# Reading a nanobody interface on a Ni/Fe hydrogenase protein

The starting design is a 119-residue nanobody set against a Balneolaceae protein annotated as a Ni/Fe hydrogenase, possibly just one domain of it.

Target: MEKFLLIGVGNSGRADDGLGWLFLDEIKKRYPGIFITEYRYQLQVEDAELISHYDSVLFIDATQEKIPGGCALRPCESSGSFFYSSHLQSPEAIVYLSEELYGRTPVACTLHICGYEWELGEKPEKTALENLERALQLFHDTFFENAGPAIYKQKTEPVTL

Starting nanobody: QVQLVESGGGLVQAGGSLRLSCAASGSIGNIIIMGWYRQAPGKQRELVATINILGRTNYADSVKGRFTISRDNAKNTVYLQMNSLKPEDTAVYYCRHRVSEYGETYSYWGQGTQVTVSS

Backbone model:
């Protein structure tokens, strides 16, 4: 059985910085008892041990990056080079440490949700909540797409990005 | 522009094996699902196997236990190991990369590779 961990990162007291936690709240509401979730203000070195017990890990975090469409799901590659200026606690660094310290690397990715308001005590911004819903849909579409005999209808030509 | 290139198809005796691979010939964005589909003459295209960005695999019931999908993330390449092949597996096999960007999902399809399984 696949062991799958969801880690929401952020601060629910700071408007859109709470989007990772809001994502987990919605997952637990929509899929009660299905997913293992962990809430974090920020990732810590100890999380490398935690994730070493899982086959796959999804990190969910708000971002100030302007992503067309409001969210993105991106591979999380193991990298020691992510120590350059930001955090030893980046998802990529934690995955790197999981391999280096515990001999195991989960398949990992990060779900980024665009936020716009970051002040303590402020409510999440309306557009950020719309991005949250898009992220929930992207998660559903990625995780619950089933194989099986079915009539399949798709575009027959590549679509330019 | 991105092109997906399948390889590994051909003629094989029943009970044999083939390994298909599919590589992208360009920069391809945020891939969320890679997969294999097949279309036999006179039938609709059907899903065979998928593997998503989270490592989860799904298989059609008709191929479970015989086919294995895998991926090489560094090369954006997907593979289909087909064992214990049957005449009913005869089809054109297409690879697909499903990409999510700009709030929308796009698919890139290969041109297909013929797999023929003889009795």

Numbering is sequential along each chain rather than by an antibody scheme. All structures and outcomes here come from computation, not measurement.

The binder's CDR2 loop lays Ile53 and Leu54 on a largely hydrophobic strand surface that includes target Phe4, Leu73 and Cys109, while its Asn52 hydrogen-bonds to the backbone of target Thr142. In CDR1, Ile32 meets target Leu138 on a helix. In CDR3, Arg96 and Arg98 form salt bridges with target Glu145.

## 1. I33V

Q: Ile33 in CDR1 rests against target Glu145. If we swap in I33V, is the binder predicted to hold on any differently?

A: Yes, far better, and this becomes the best design so far. Val33 meets target Thr142, and the pose shifts, adding hydrogen bonds from binder Asn30 to the target's Leu73 backbone and from binder Tyr37 to Glu145. The shorter side chain may let the binder settle more snugly.

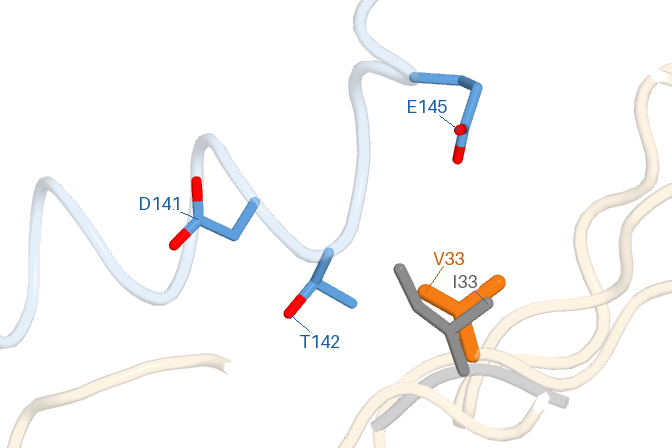
I33V near target Asp141, Thr142 and Glu145, with the old side chain gray, the new one orange and target residues blue. Here and below, any dashes link polar atoms that lie close in one sampled model; the discussion ignores those that don't recur across predictions.

## 2. Y108R

Q: Tyr108 in CDR3 has no steady target contact. Before we order Y108R, is it predicted to bind better or worse than the best design so far?

A: Worse, so Tyr108 stays. Arginine finds no steady partner either, yet the pose moves and binder Tyr37 loses its hydrogen bond. The effect is presumably indirect.

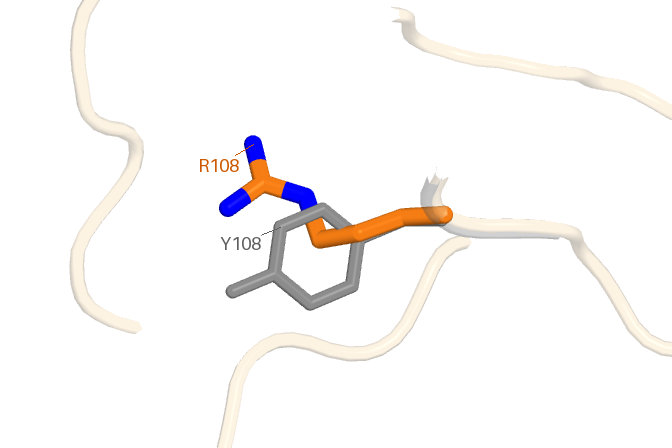
Y108R, with the old binder laid onto the new pose and no target residue close enough to draw.

## 3. R56F/Y106T

Q: Arg56 in CDR2 bridges to target Glu2 and leans on Phe4 and Phe143, while Tyr106 in CDR3 has no steady contact. Is predicted binding diminished in R56F/Y106T?

A: No, it is enhanced, and both substitutions carry forward. Phe56 lies against target Glu2, Phe4, Ser56 and Phe143, while Thr106 stays clear. An aromatic ring plausibly suits these phenylalanines better than a charge does, although neither substitution is tested alone.

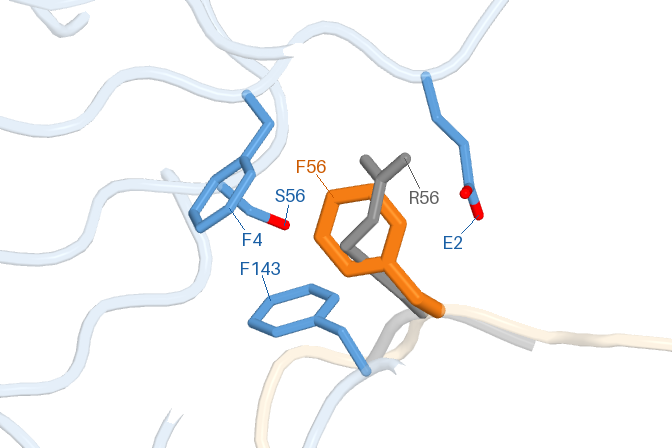
R56F beside target Glu2, Phe4, Ser56 and Phe143.

## 4. L54G/F56M/R96D

Q: Leu54 covers target Phe4, Val107, Ala108, Cys109 and Phe143, Phe56 adjoins it, and Arg96 pairs with target Glu145. Does L54G/F56M/R96D change the modelled hold?

A: Yes, it loosens, and the variant is dropped. Met56 still reaches the target's phenylalanines, but Gly54 only grazes the strand and Asp96 loses the salt bridge. Lost hydrophobic cover and reversed charge could both contribute.

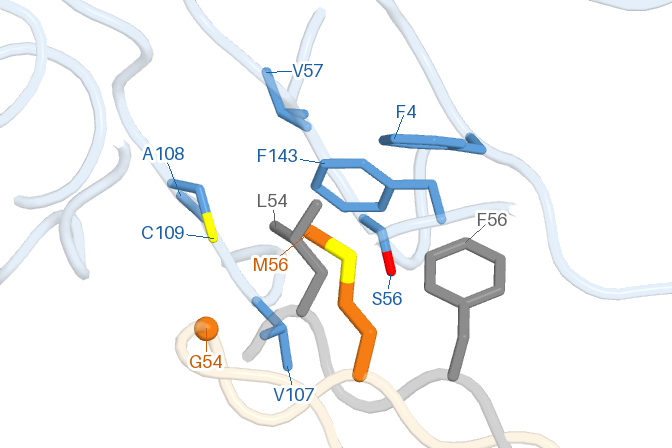
F56M and L54G near target Phe4, Val107, Cys109 and Phe143.

## 5. F56W/S100D/G103D

Q: Phe56 sits by target Phe4 and Phe143. In CDR3, Ser100 brushes target Leu138, and Gly103 skims Pro68 and Gly69. Should we expect better or worse binding from F56W/S100D/G103D?

A: Much worse, so none is kept. Trp56 retains the aromatic contacts and hydrogen-bonds to target Ser56, but the pose shifts and binder Asn30 loses its bond. Asp100 now presses a charge against the nonpolar Leu138, one possible cost among the three changes.

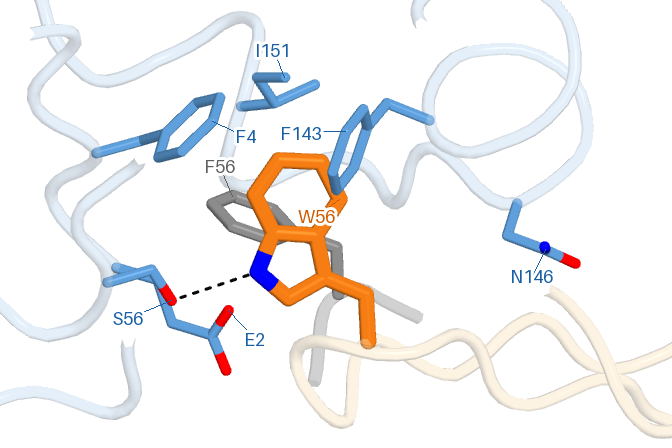
F56W near target Phe4, Ser56 and Phe143.

## 6. I53V/Y102T

Q: Ile53 touches target Leu73, Pro75 and Cys109, and Tyr102 rests on target Pro68. Is computed binding diminished in I53V/Y102T?

A: Yes, greatly, and both are discarded. Thr102 still meets Pro68, but Val53 reaches only Cys109, and binder Arg98 loses a salt bridge to target Asp141. The smaller side chains probably fill the interface less well.

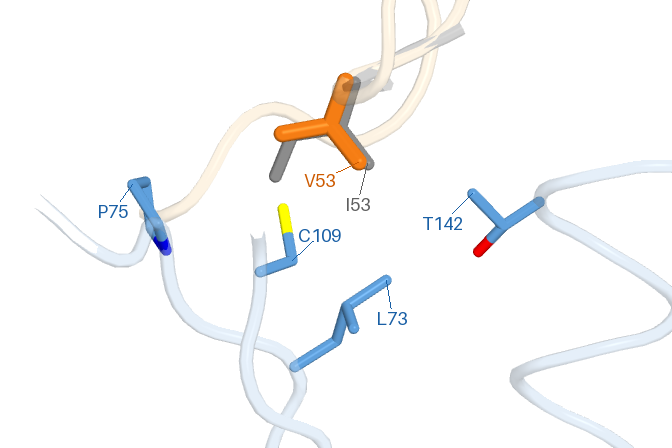
I53V near target Leu73, Pro75 and Cys109.

## 7. G103T

Q: Gly103 lies lightly against target Pro68 and Gly69. If we swap in G103T, does the predicted grip change?

A: Yes, it weakens sharply, so glycine stays. Thr103 just grazes target Gly69 and Arg134, yet the pose shifts and several CDR1 contacts go. The loop may need glycine's small size or backbone freedom.

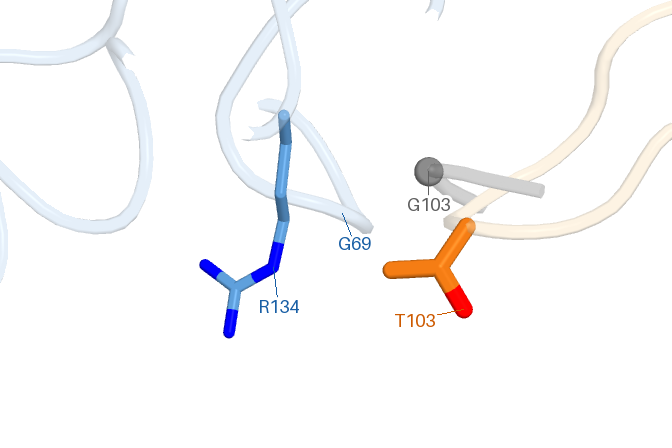
G103T near target Gly69 and Arg134.

## 8. R98L/G103L

Q: Arg98 holds target Asp141 through a salt bridge and a backbone hydrogen bond, while Gly103 skims target Pro68 and Gly69. Would an order of R98L/G103L bring better or worse predicted binding?

A: Far worse, and we keep neither. Leu103 contacts target Gly69 and Arg134, while Leu98 cannot make arginine's polar bonds. Either substitution could be responsible.

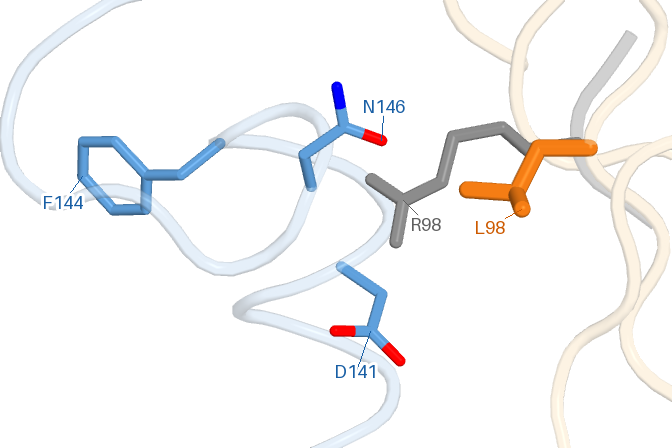
R98L near target Asp141, Phe144 and Asn146.

## 9. I32V/F56S/S100A

Q: Ile32 lies on target Leu138 and Asp141, Phe56 on Phe4 and Phe143, and Ser100 just reaches Leu138. Is modelled binding diminished in I32V/F56S/S100A?

A: Yes, severely, so the variant is set aside. Val32 moves to target Thr142, and Ser56 trades its packing for a hydrogen bond to target Glu2. Ala100 changes little. Stripping nonpolar surface from two sites is a likely cause.

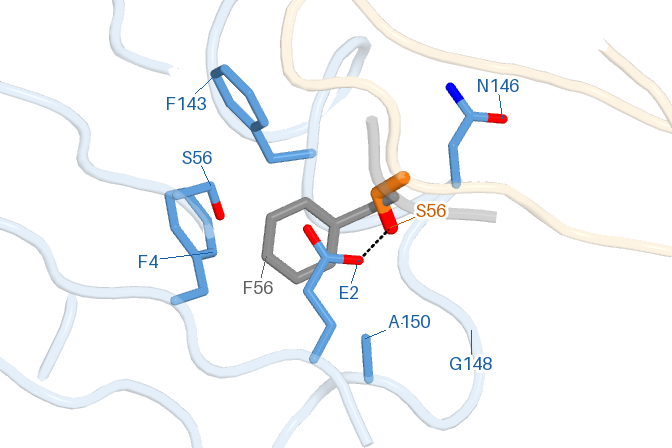
F56S near target Glu2, Phe4 and Phe143.

## 10. N30W/L54V/Y102N

Q: Asn30 bonds to the target's Leu73 backbone, Leu54 spans the strand surface, and Tyr102 meets target Pro68. With N30W/L54V/Y102N, is the binder expected to hold differently?

A: Yes, it loses much of its hold, and nothing carries forward. Trp30 spreads over target Leu73, Arg74, Pro75 and Cys109 without the hydrogen bond. Val54 lets go of target Val107 through Cys109, and Asn102 leaves Pro68. The added bulk apparently cannot offset these losses.

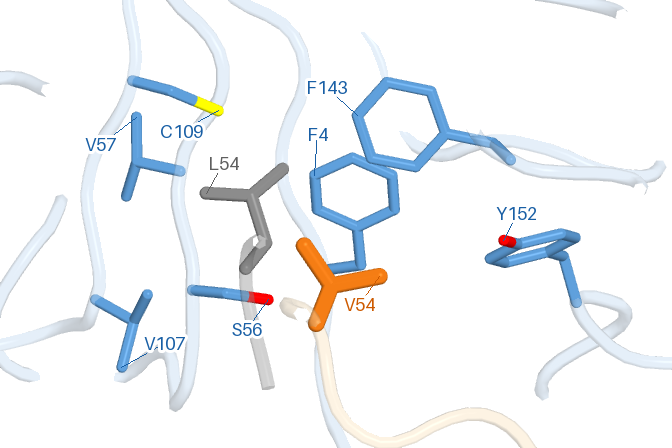
L54V near target Phe4, Ser56, Val107 and Phe143.

## 11. G103L

Q: Gly103 makes only glancing contact with target Pro68 and Gly69. Is G103L alone predicted to bind better or worse?

A: Far worse, so it is dropped. Leu103 brushes target Arg134, and binder Ile32 slips off the helix. This substitution suffices for a large loss, so variant 8 cannot tell us what R98L costs.

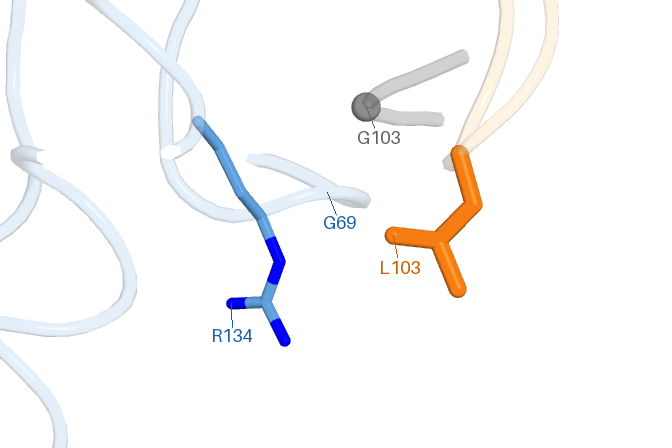
G103L near target Gly69 and Arg134.

## 12. V33L/R98K/Y102L

Q: Val33 touches target Thr142, Arg98 grips Asp141, and Tyr102 lies on Pro68. Is predicted binding diminished in V33L/R98K/Y102L?

A: Yes, and the best design so far stands. Leu102 preserves its contact, but Leu33 only skims the target, and Lys98 keeps the backbone bond without the salt bridge. Similar chemistry may not supply the same fit.

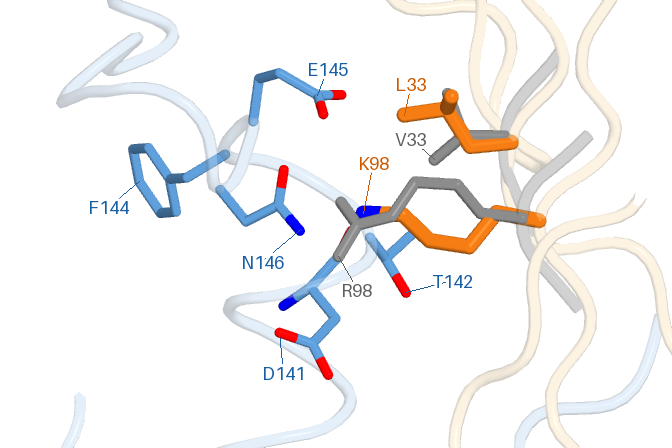
R98K and V33L near target Asp141, Thr142 and Glu145.

## 13. F56S/R98K/S100A

Q: Phe56 covers target Phe4 and Phe143, Arg98 pairs with Asp141, and Ser100 grazes Leu138. Does swapping in F56S/R98K/S100A alter the computed hold?

A: Yes, it falls steeply, and all three are left behind. Lys98 bridges to target Glu145 instead, Ala100 still grazes Leu138, and binder Ser56 abandons both phenylalanines. As in variant 9, the missing ring is a suspect, though not an isolated one.

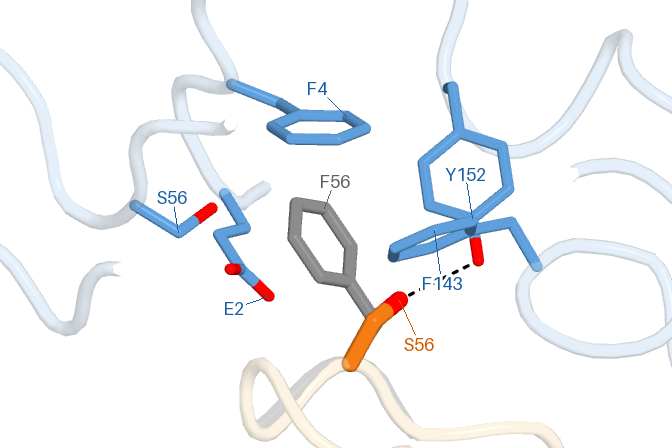
F56S near target Glu2, Phe4, Phe143 and Tyr152.

## 14. G103K

Q: Gly103 sits at the edge of target Pro68 and Gly69. If we order G103K, should we expect better or worse binding?

A: Much worse, so glycine remains. Lys103 brings positive charge close to target Arg134. Repulsion may contribute, but uncharged threonine and leucine also fare badly, suggesting a constraint of space or loop shape.

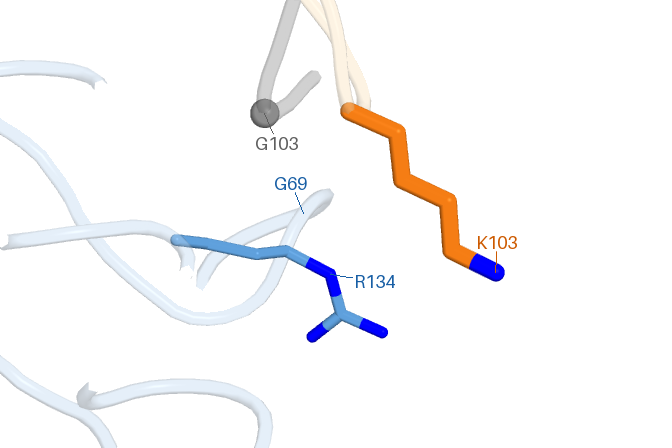
G103K near target Gly69 and Arg134.

## 15. I32V/N52Y/S100A

Q: Ile32 meets target Leu138 and Asp141, Asn52 bonds to the Thr142 backbone, and Ser100 brushes Leu138. Is modelled binding diminished in I32V/N52Y/S100A?

A: Yes, drastically, and the variant is dropped. Its placement is too uncertain to read contacts from. Tyrosine might crowd the asparagine's site, but that is conjecture.

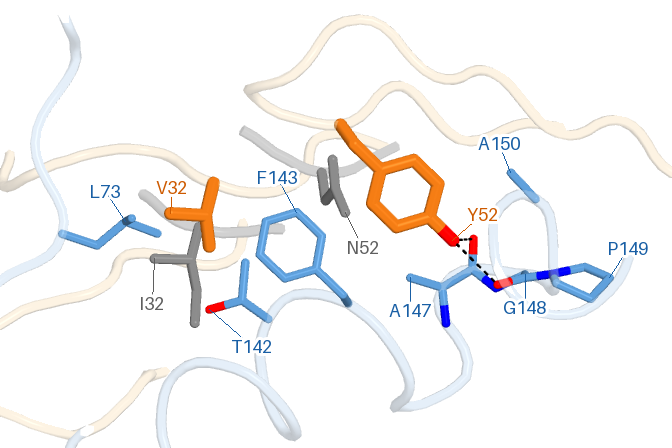
N52Y and I32V near target Leu73, Thr142 and Phe143.

## 16. G55R/N58F/S107N

Q: In CDR2, Gly55 grazes target Glu2 and Asn58 has no steady contact, nor does Ser107 in CDR3. With G55R/N58F/S107N, is the predicted hold any different?

A: Yes, it is better, and all three carry forward. Phe58 settles against target Asn146 and Ala147, Arg55 brushes Val107, and Asn107 stays clear. Binder Thr50 also gains a hydrogen bond to Asn146. Wider coverage of this target loop may explain the gain, though no substitution can claim it alone.

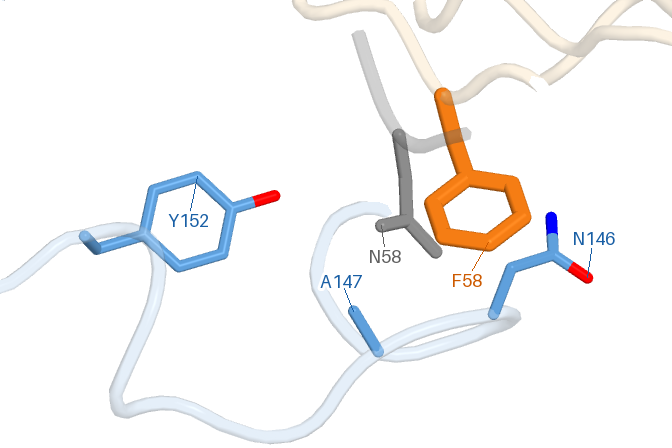
N58F near target Asn146, Ala147 and Tyr152.

## 17. I32K

Q: Ile32 nestles against target Leu138, Asp141 and Thr142. Is I32K a better or worse order by predicted binding?

A: Far worse, so isoleucine stays. Lys32 turns toward target Leu73 rather than pairing with Asp141, and binder Asn30 loses its hydrogen bond. This spot seems to need nonpolar packing despite the nearby acid.

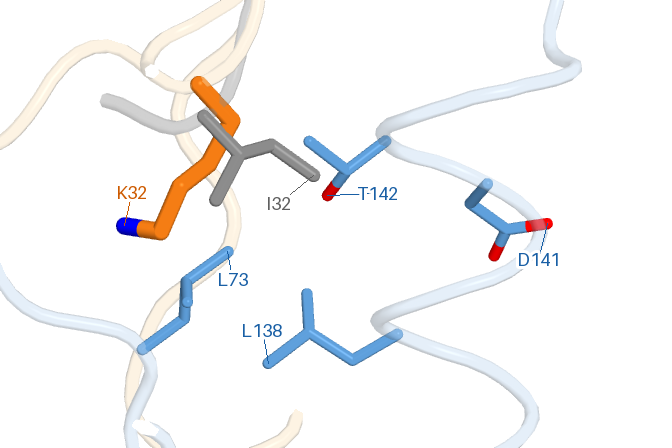
I32K near target Leu73, Leu138, Asp141 and Thr142.

## What the target favors

The overall best is variant 16, carrying I33V/G55R/R56F/N58F/Y106T/S107N. It is predicted to bind far better than the start, with a confidently modelled interface.

Final nanobody: QVQLVESGGGLVQAGGSLRLSCAASGSIGNIIVMGWYRQAPGKQRELVATINILRFTFYADSVKGRFTISRDNAKNTVYLQMNSLKPEDTAVYYCRHRVSEYGETTNYWGQGTQVTVSS

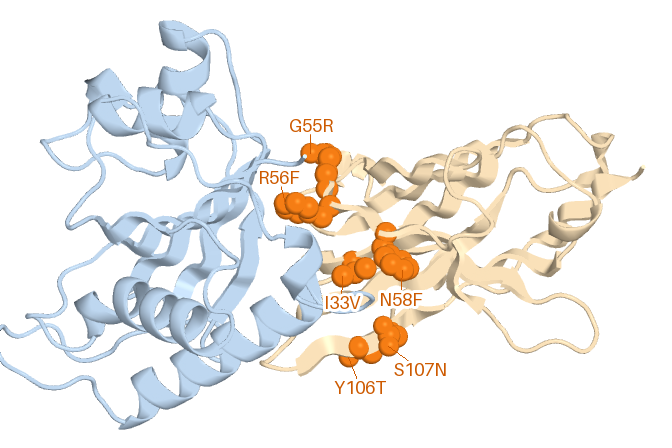
The final complex, with the target pale blue, the binder pale orange and side chains that differ from the start as orange spheres.

The predictions favor a hydrophobic CDR2, with Ile53 and Leu54 on the target's strands, Phe56 beside target Phe4 and Phe143, and Phe58 by target Asn146 and Ala147. In CDR1, they favor nonpolar Ile32 on the helix and a compact Val33. Around this core, binder Asn30 and Asn52 bond to the target's backbone, Arg96 and Arg98 answer the acidic Asp141 and Glu145, and Tyr102 covers Pro68. Many of these preferences rest on combined substitutions and remain inferences.

Single substitutions give the clearest predicted warnings: avoid lysine at binder position 32, arginine at 108, and adding a side chain at Gly103, which matters greatly despite its faint contact with the target.